An antibody Fv against a putative RelE/StbE family toxin

The binder covers a patch of helix, strand and loop on a putative addiction module toxin of the RelE/StbE family from Magnetofaba australis. The surface mixes hydrophobic side chains with charged groups and exposed backbone. All structures and binding outcomes here come from computation, not measurement.

Target sequence, possibly a single domain: MIVKWLDSAIADLAEIRTYIAQDNPDAASMVADRIVQITDHLKDYPNIGKTSQISNARELVIAGIPYKLVYRVTSNTVEILTVFHTSRKPNP

Starting Fv: VH: QVKLVESGGGVVQPGRSLRLSCEASGFTFKNYNMHWVRQAPGKGLEWVAVIEFVKSQKYYADSVKGRFTISRDNSKNTVFMQMDSLRAEDTAVYYCHRDDFFDPDDPSYWGQGTLVTVSS VL: DIQMTQSPSTLSASVGDRVTITCRASQFIQDLLAWYQQKPGKAPKLLIYKASDLQSGVPSRFSGSGSETHFTLTISSLQPDDVATYYCQESEENPLTFGQGTKVEIK

In silico complex, binder last:
């Protein structure tokens, strides 16, 4: 399994880093590292996230930080679609 | 070497206030979420509040919303809980708790607890 | 909010017995479940995190399994030192929720 980050997810990660770094640059790096680290976990456990309302996608809560991943599993690829803050309300 | 020490518990009448403190050492305090967990005598564990290291975001159990306020001072490595409008059902040992971040060599840590008794 | 239901509430077994405690979540929680051991007058001690990962220094007779909504803690051969109350806790969303506890006793 390989991990592919869509451009939207890369932009989300950059925004998260910038937002946190305003107050705590060390925490920004730590949060970013954990988000990337959990994508390696998805290589071994691609179905651990719950099924999403988005077709063929899953959502993963990242423990210890207030962020979720949305991802899709294909035959050989885990695609990271977006990363967002868990306190935000998604549109129906 | 991680150490959490709670203080500020005591006996108070209903409707009064207390402020709990938890002093932390042995880790980079500003980079961790800090929780309060309570246990009424003879009862189970009840999560009370968290203050996250990301933007100091705060969350509370429904049973304490509007009465309790969690806060932190990163310069003093201390987390606080201001408890207003105390009720008899708030009687418990209050634990300060630091989550691990899924690092197997960095377990979760708990303080010794501080007893709050609310009675007439 | 997520409800965590443990069973049984109390369990009596003999030394050497295999002991199983279950925890059910009211909704999907991934593998974001921890098991704690608490002895009287002491703070809780972490045994298992991520449903099945054994915390450093915990005896190998403890194991965890499960995912999604059904989880188990197993003690393969009960020892006198294992007399305690055991709690599960979810870490999927705030407010974080503990199960009501399972008291394990020796017959």
């Amino acid at each position: 399994m390989i991990v592919k980050w869509l451009d939207s997810a890369i932009a989300d990660l950059a925004e998260i880093r910038t937002y946190i770094a305003q107050d705590n640059p060390d925490a920004a790096s730590m949060v970013a590292d954990r988000i990337v680290q959990i994508t390696d976990h998805l290589k071994d456990y691609p179905n651990i996230g719950k099924t999403s309302q988005i077709s063929n996608a899953r959502e993963l809560v990242i423990a210890g930080i207030p962020y979720k991943l949305v991802y899709r599993v294909t035959s050989n690829t885990v695609e990271i679609l977006t990363v967002f803050h868990t306190s935000r309300k998604p549109n129906p | 070497q991680v150490k959490l020490v709670e203080s500020g518990g005591g006996v108070v009448q209903p409707g009064r206030s207390l402020r709990l403190s938890c002093e932390a050492s042995g880790f980079t305090f500003k980079n961790y979420n800090m929780h309060w967990v309570r246990q009424a005598p003879g009862k189970g564990l009840e999560w009370v509040a968290v203050i996250e290291f990301v933007k100091s975001q705060k969350y509370y159990a429904d049973s304490v919303k509007g009465r309790f306020t969690i806060s932190r001072d990163n310069s003093k490595n201390t987390v606080f809980m201001q408890m207003d409008s105390l009720r008899a059902e708030d009687t418990a040992v209050y634990y300060c708790h630091r989550d691990d971040f899924f690092d197997p060599d960095d377990p979760s840590y708990w303080g010794q607890g501080t007893l709050v008794t609310v009675s007439s | 909010d997520i409800q965590m239901t443990q069973s049984p509430s109390t369990l009596s077994a003999s030394v050497g017995d295999r002991v199983t405690i279950t925890c059910r979540a009211s909704q999907f929680i991934q593998d974001l479940l921890a098991w704690y051991q608490q002895k009287p007058g002491k703070a809780p001690k972490l045994l298992i995190y991520k449903a099945s990962d054994l915390q450093s220094g915990v005896p190998s007779r403890f194991s965890g399994s499960g995912s999604e909504t059904h989880f188990t803690l197993t003690i393969s051969s009960l020892q006198p030192d294992d007399v305690a109350t055991y709690y599960c806790q979810e870490s999927e969303e705030n407010p974080l929720t503990f199960g009501q506890g399972t008291k394990v006793e020796i017959k």

Antibody residues are marked HC (heavy chain) or LC (light chain) and numbered sequentially along each chain; unmarked residues belong to the target. Initially, HC meets the helical region from Tyr19 to Val31 and the loop around Gly64, while LC covers the Ile48 loop and the strand at Val61. Each step mutates the best design so far, called the reference.

The first step looks at HC Q57E/D106N, and the predicted call is enhanced binding. HC Gln57 in CDR-H2 has no steady contact, whereas glutamate hydrogen-bonds to His85. HC position 106 in CDR-H3 makes no lasting contact in either form, though nearby HC Phe102 gains packing on Ile38. Neither mutation can be credited alone, and both enter the reference.

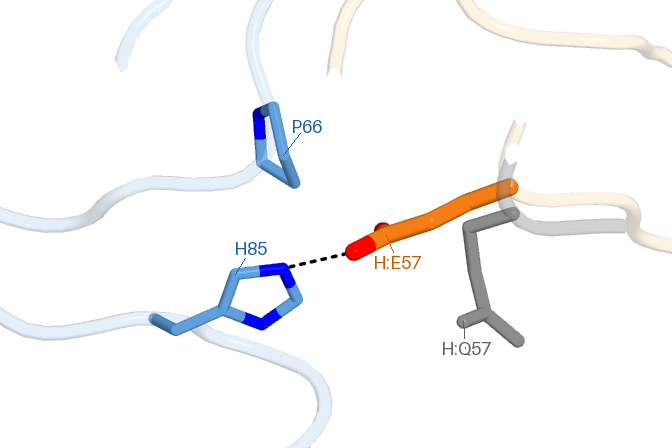
HC Q57E near Pro66 and His85, with the old side chain gray, the new one orange and target residues blue. Here and below, any dashes link polar atoms that lie close in one sampled model; the text goes by what most predictions agree on, which may be fewer bonds.

For the HC V54Y variant, the interface is predicted to bind far worse. HC Val54 in CDR-H2 packs against Ile20 and Pro66, and with tyrosine the complex cannot be placed reliably. The ring is probably too large for this spot.

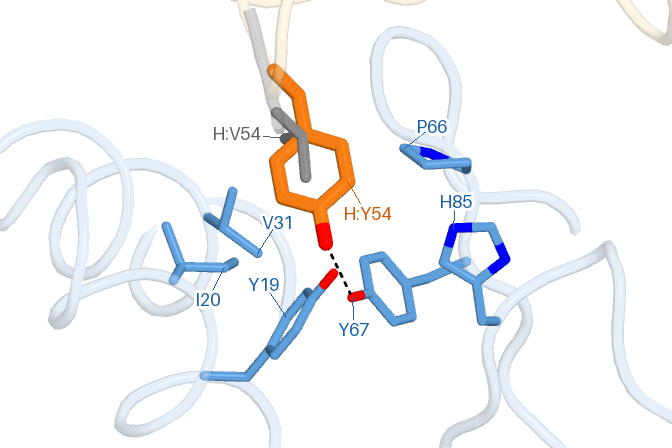
HC V54Y amid Tyr19, Ile20, Val31 and Pro66.

LC E92Y, compared with the reference, is predicted to enhance affinity. This CDR-L3 position lies against Val61 before and after. An aromatic ring plausibly suits that hydrophobic neighbor better than a carboxylate, which is costly to strip of water. The tyrosine is carried forward.

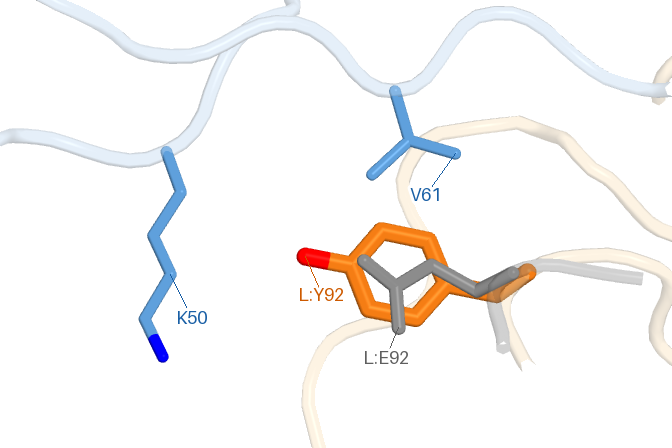
LC E92Y beside Lys50 and Val61.

The HC N31Y variant, set against the reference, is a weaker binder in the prediction. HC Asn31 in CDR-H1 hydrogen-bonds to Asn24 and rests on Met30. Tyrosine keeps Met30 but trades Asn24 for a hydrogen bond and packing with Asp26. The smaller amide may fit better, though the contacts alone do not explain the loss.

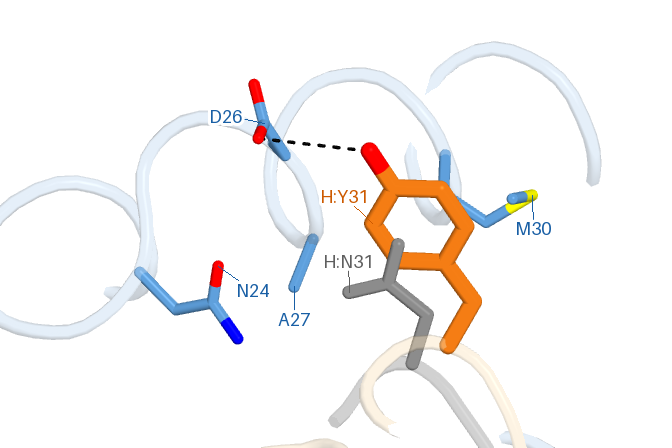
HC N31Y with Asn24, Asp26, Ala27 and Met30.

Next comes HC F102R with LC F28D, where the predicted call is greatly reduced binding. HC Phe102 packs on Arg34 and Ile62, while arginine only grazes Met30, and the salt bridge from HC Asp100 to Arg34 disappears. Repulsion between the arginines may contribute. In CDR-L1, LC Phe28 covers Gly49 and Lys50, but aspartate keeps only Lys50. New hydrogen bonds elsewhere do not compensate.

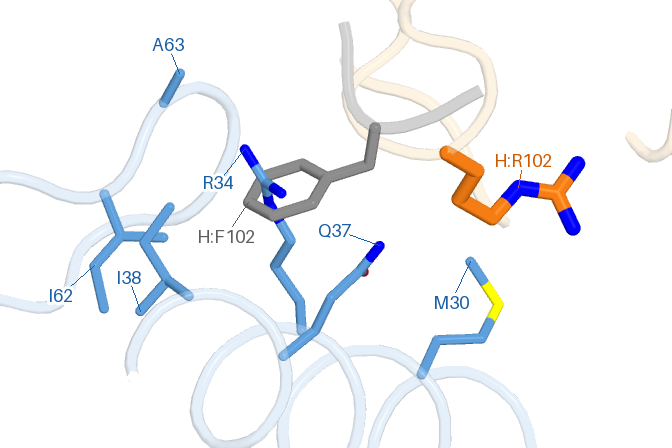
HC F102R near Met30, Arg34 and Ile62.

For HC F102E with LC Q30I, the interface is expected to bind far worse. No dependable pose emerges. Glutamate removes the ring from Arg34 and Ile62. LC Gln30 in CDR-L1 packs on Leu60 and Val61 and hydrogen-bonds to the Val61 backbone, which an isoleucine side chain cannot do. Either change could be responsible.

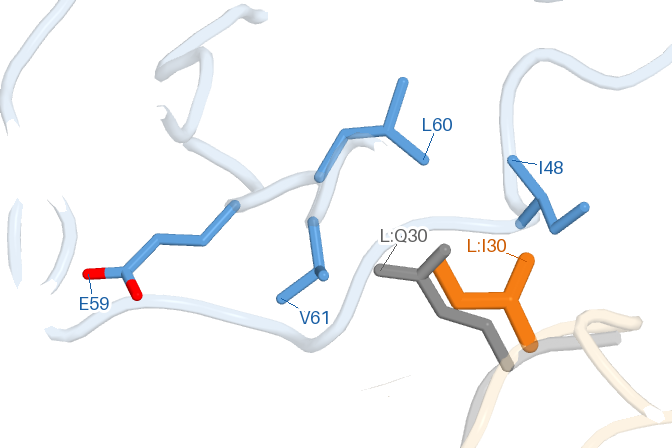
LC Q30I laid onto the earlier design's pose, near Ile48, Leu60 and Val61.

LC L32V/Y92H, compared with the reference, is predicted to reduce affinity. LC Leu32 in CDR-L1 spans Val61 and Ala63, but the shorter valine reaches only Ala63. Histidine still touches Val61, with a smaller, more polar ring. Together they probably cover Val61 less well.

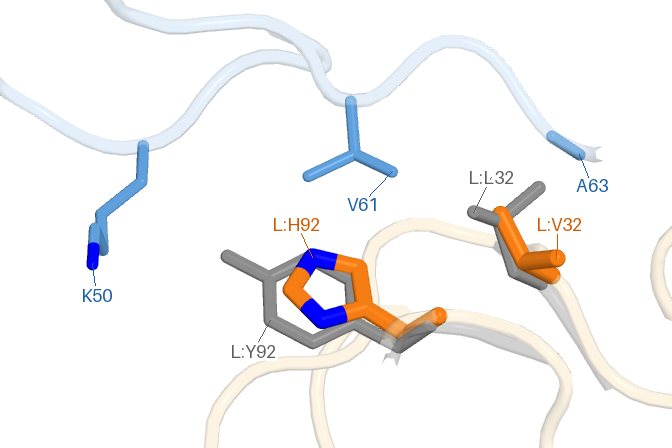
LC L32V/Y92H around Lys50, Val61 and Ala63.

The HC F53L variant is modelled as roughly equivalent to the reference in binding. HC Phe53 in CDR-H2 sits on Ala27, Val31 and Ile65. Leucine only brushes Ala27, Val31 and Gly64, and HC Phe102 loses Ile62. The contacts do not explain why this costs so little. The reference keeps phenylalanine.

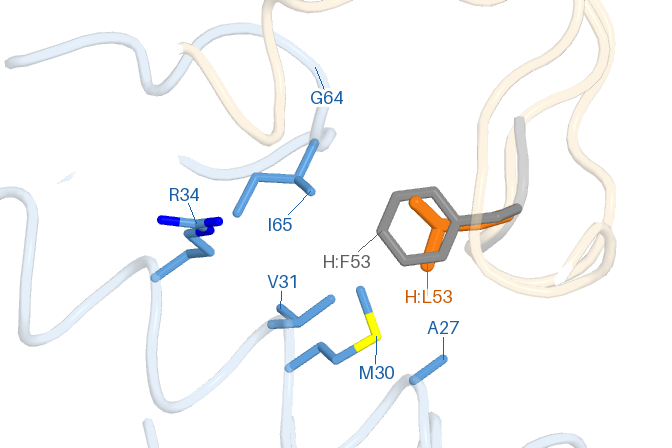
HC F53L facing Ala27, Val31, Gly64 and Ile65.

The following step looks at HC N33S, and the predicted call is sharply reduced binding. HC Asn33 in CDR-H1 hydrogen-bonds to the Gly64 backbone, while serine, probably too short, makes no steady contact. Hydrogen bonds appear elsewhere, to Asn24 and His85, without rescuing it. Because this mutation stands alone, it is good evidence that the asparagine matters.

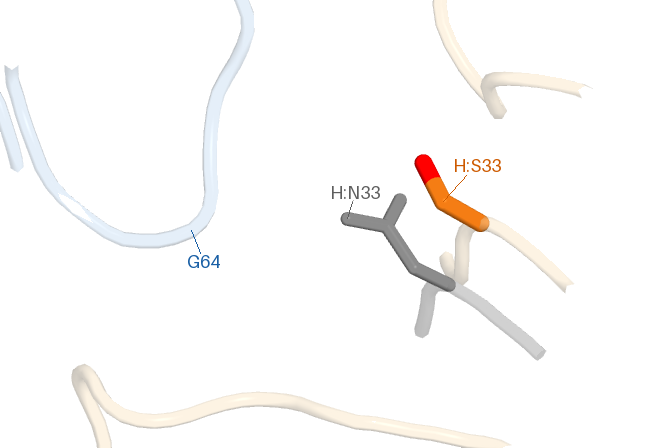
HC N33S opposite Gly64.

For the HC K55I/E57I variant, the interface is predicted to bind worse. HC Lys55 in CDR-H2 packs on Tyr19 and Asp23, hydrogen-bonds to the Tyr19 backbone and forms a salt bridge with Asp23. Isoleucine retains only the Tyr19 packing. HC Glu57 is just skimming His85 in this reference, and its replacement skims Pro66 and His85. The lost polar contacts of lysine are the likelier cause.

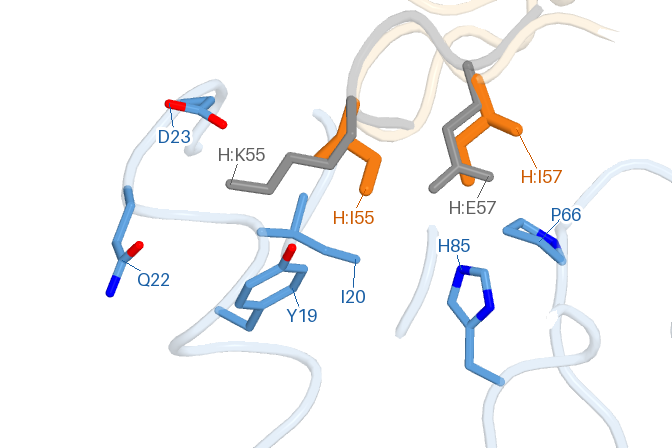
HC K55I/E57I with Tyr19, Asp23, Pro66 and His85.

HC D100G with LC F28W, compared with the reference, is predicted to reduce affinity greatly. Glycine removes the Arg34 salt bridge and may loosen CDR-H3. Tryptophan still covers Gly49 and Lys50, but packing on Ile48, Ile62 and Ala63 is lost elsewhere. The missing aspartate is a natural suspect, although the larger ring could also shift the fit.

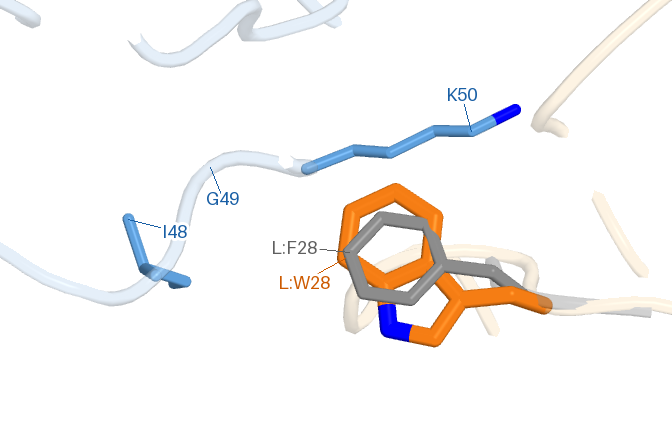
LC F28W against Ile48, Gly49 and Lys50.

The variant pairing HC F102W with LC Q30M is computed to be a far weaker binder than the reference. Tryptophan keeps Arg34, exchanges Ile62 for Gln37 and hydrogen-bonds to the Ala63 backbone. Methionine abandons Leu60 and Val61, backbone bond included, for Ile38, His41 and Ile48. LC Phe28 and LC Asp31 lose their hold on the Ile48 loop, suggesting that CDR-L1 is displaced.

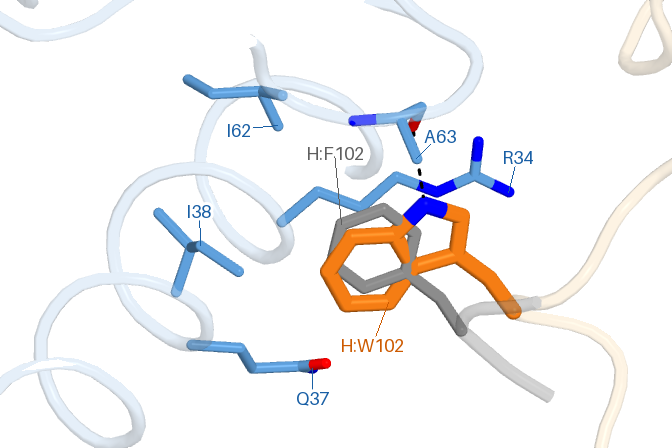
HC F102W among Arg34, Gln37, Ile62 and Ala63.

For HC K55R with LC Y92S, the predicted call is reduced binding. Arginine preserves the packing and the Tyr19 backbone bond but loses the Asp23 salt bridge, so equal charge does not ensure equal geometry. Serine hardly reaches Val61, where tyrosine packs. Both losses may count.

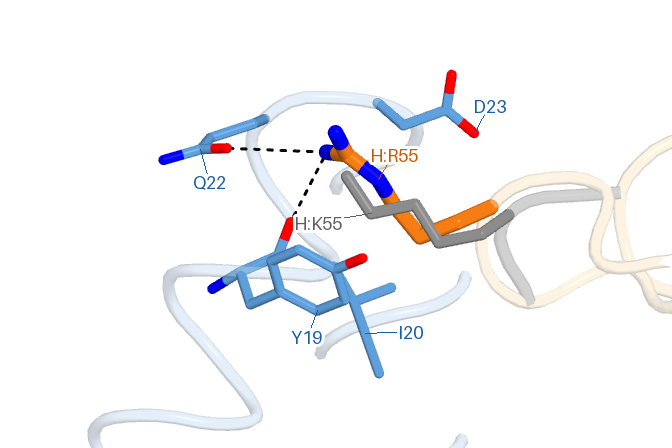
HC K55R near Tyr19, Gln22 and Asp23.

For the LC F28V/L32A variant, the interface is expected to bind far worse. The prediction settles on no trustworthy pose. Both CDR-L1 side chains shrink, presumably withdrawing cover from Gly49 and Lys50 on one side and Val61 and Ala63 on the other.

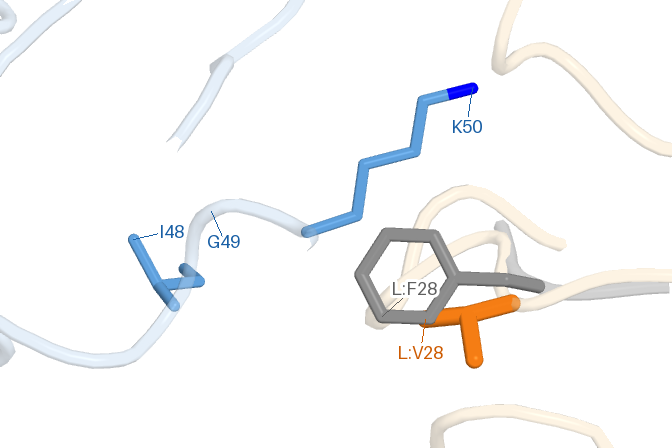
LC F28V beside Ile48, Gly49 and Lys50.

HC E52M/F102W, compared with the reference, is predicted to enhance affinity. HC Glu52 in CDR-H2 only grazes Pro66, whereas methionine packs on hydrophobic Ile65. Tryptophan keeps Arg34 and Ile62, adds Gln37 and Ile38, and hydrogen-bonds to the Ala63 backbone, as its indole NH allows. HC Glu57 engages Pro66 and His85, while LC Leu32 loses Ala63. The same tryptophan fared badly alongside LC Q30M, which points to that partner as the problem, though HC E52M may be doing the work here. Both mutations join the reference.

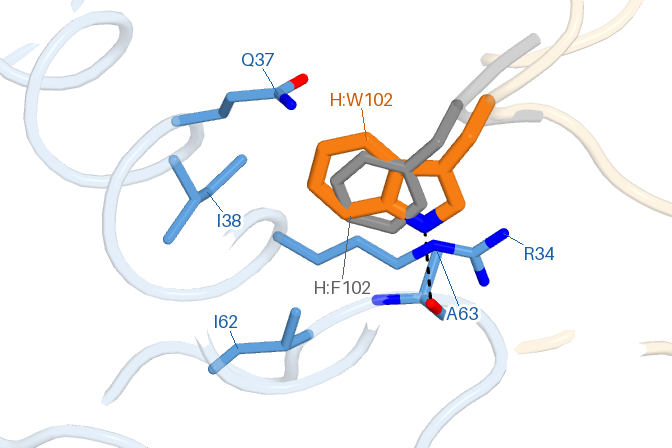
HC F102W with Arg34, Gln37, Ile38, Ile62 and Ala63.

The variant with HC F53Y and LC Y92L, set against the reference, is a weaker predicted binder. The new tyrosine keeps the packing on Ala27, Met30, Val31 and Ile65 and adds a hydrogen bond to Arg34. Leucine still meets Val61, but LC Leu32 no longer does. Poorer cover of Val61 may outweigh the added bond, or the hydroxyl may be costly to bury.

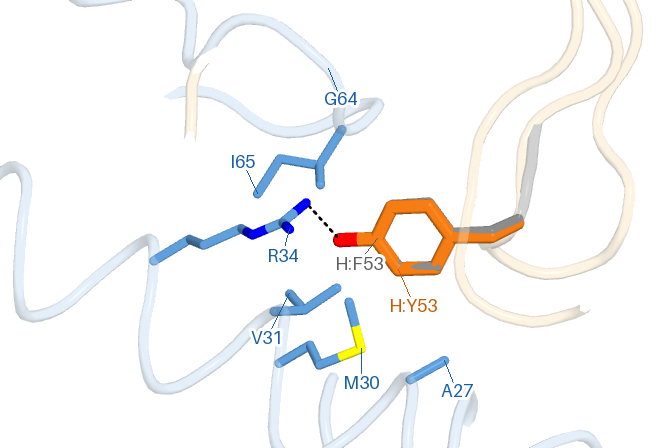
HC F53Y with Ala27, Met30, Val31, Arg34 and Ile65.

Turning to HC N33K with LC F28L, the predicted call is much reduced binding. Lysine touches Gly64 without the backbone hydrogen bond, and leucine leaves Gly49 and only brushes Lys50. LC Gln30 gains Ile48, while HC Trp102 loses Ile62. The result echoes HC N33S, though losing the LC ring may also contribute.

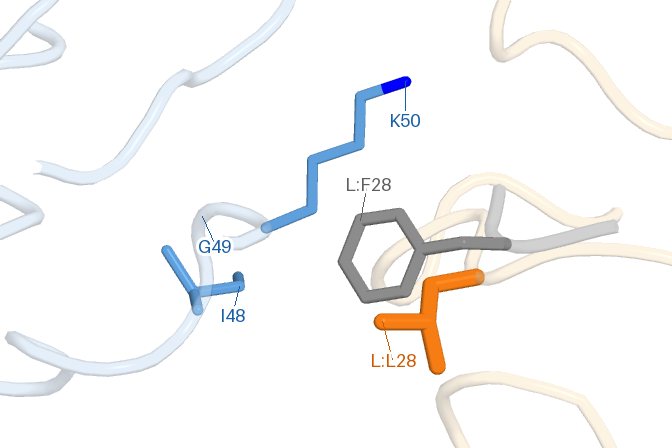
LC F28L near Ile48, Gly49 and Lys50.

The best design overall carries HC E52M/Q57E/F102W/D106N and LC E92Y. It is predicted to bind far better than the start, with a confidently modelled interface.

Final Fv: VH: QVKLVESGGGVVQPGRSLRLSCEASGFTFKNYNMHWVRQAPGKGLEWVAVIMFVKSEKYYADSVKGRFTISRDNSKNTVFMQMDSLRAEDTAVYYCHRDDFWDPDNPSYWGQGTLVTVSS VL: DIQMTQSPSTLSASVGDRVTITCRASQFIQDLLAWYQQKPGKAPKLLIYKASDLQSGVPSRFSGSGSETHFTLTISSLQPDDVATYYCQESYENPLTFGQGTKVEIK

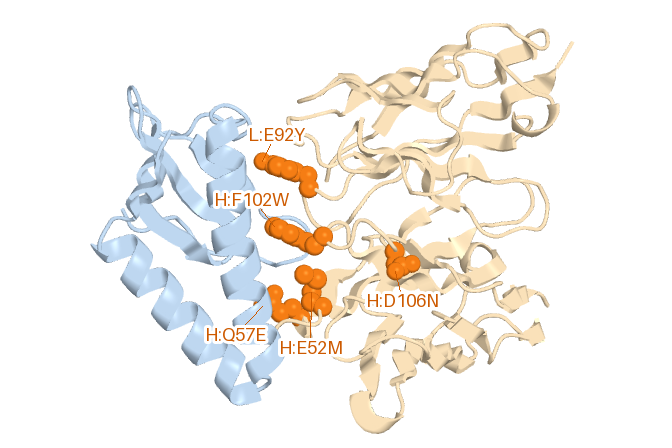
The whole final complex, with the target pale blue, the binder pale orange and side chains that differ from the start as orange spheres.

The predictions favor a binder that hydrogen-bonds to exposed target backbone and packs hydrophobic side chains around those bonds. The clearest single-mutation evidence supports HC Asn33 at Gly64, compact HC Val54 at Ile20 and Pro66, LC Tyr92 over Val61, and HC Asn31 beside Met30. HC position 53 accepts phenylalanine or leucine.

Paired mutations suggest, less firmly, a large aromatic at HC 102 against Arg34 and Ile62, HC Asp100 to pair with Arg34, HC Met52 on Ile65, HC Lys55 at Tyr19 and Asp23, and HC Glu57 near His85. In CDR-L1 they favor LC Phe28 over Gly49 and Lys50, with LC Gln30 bonding to the Val61 backbone and LC Leu32 covering that residue. The computed outcomes argue against bulk at HC 54, charge at HC 102, smaller side chains around Val61, and giving up a backbone hydrogen bond for packing alone.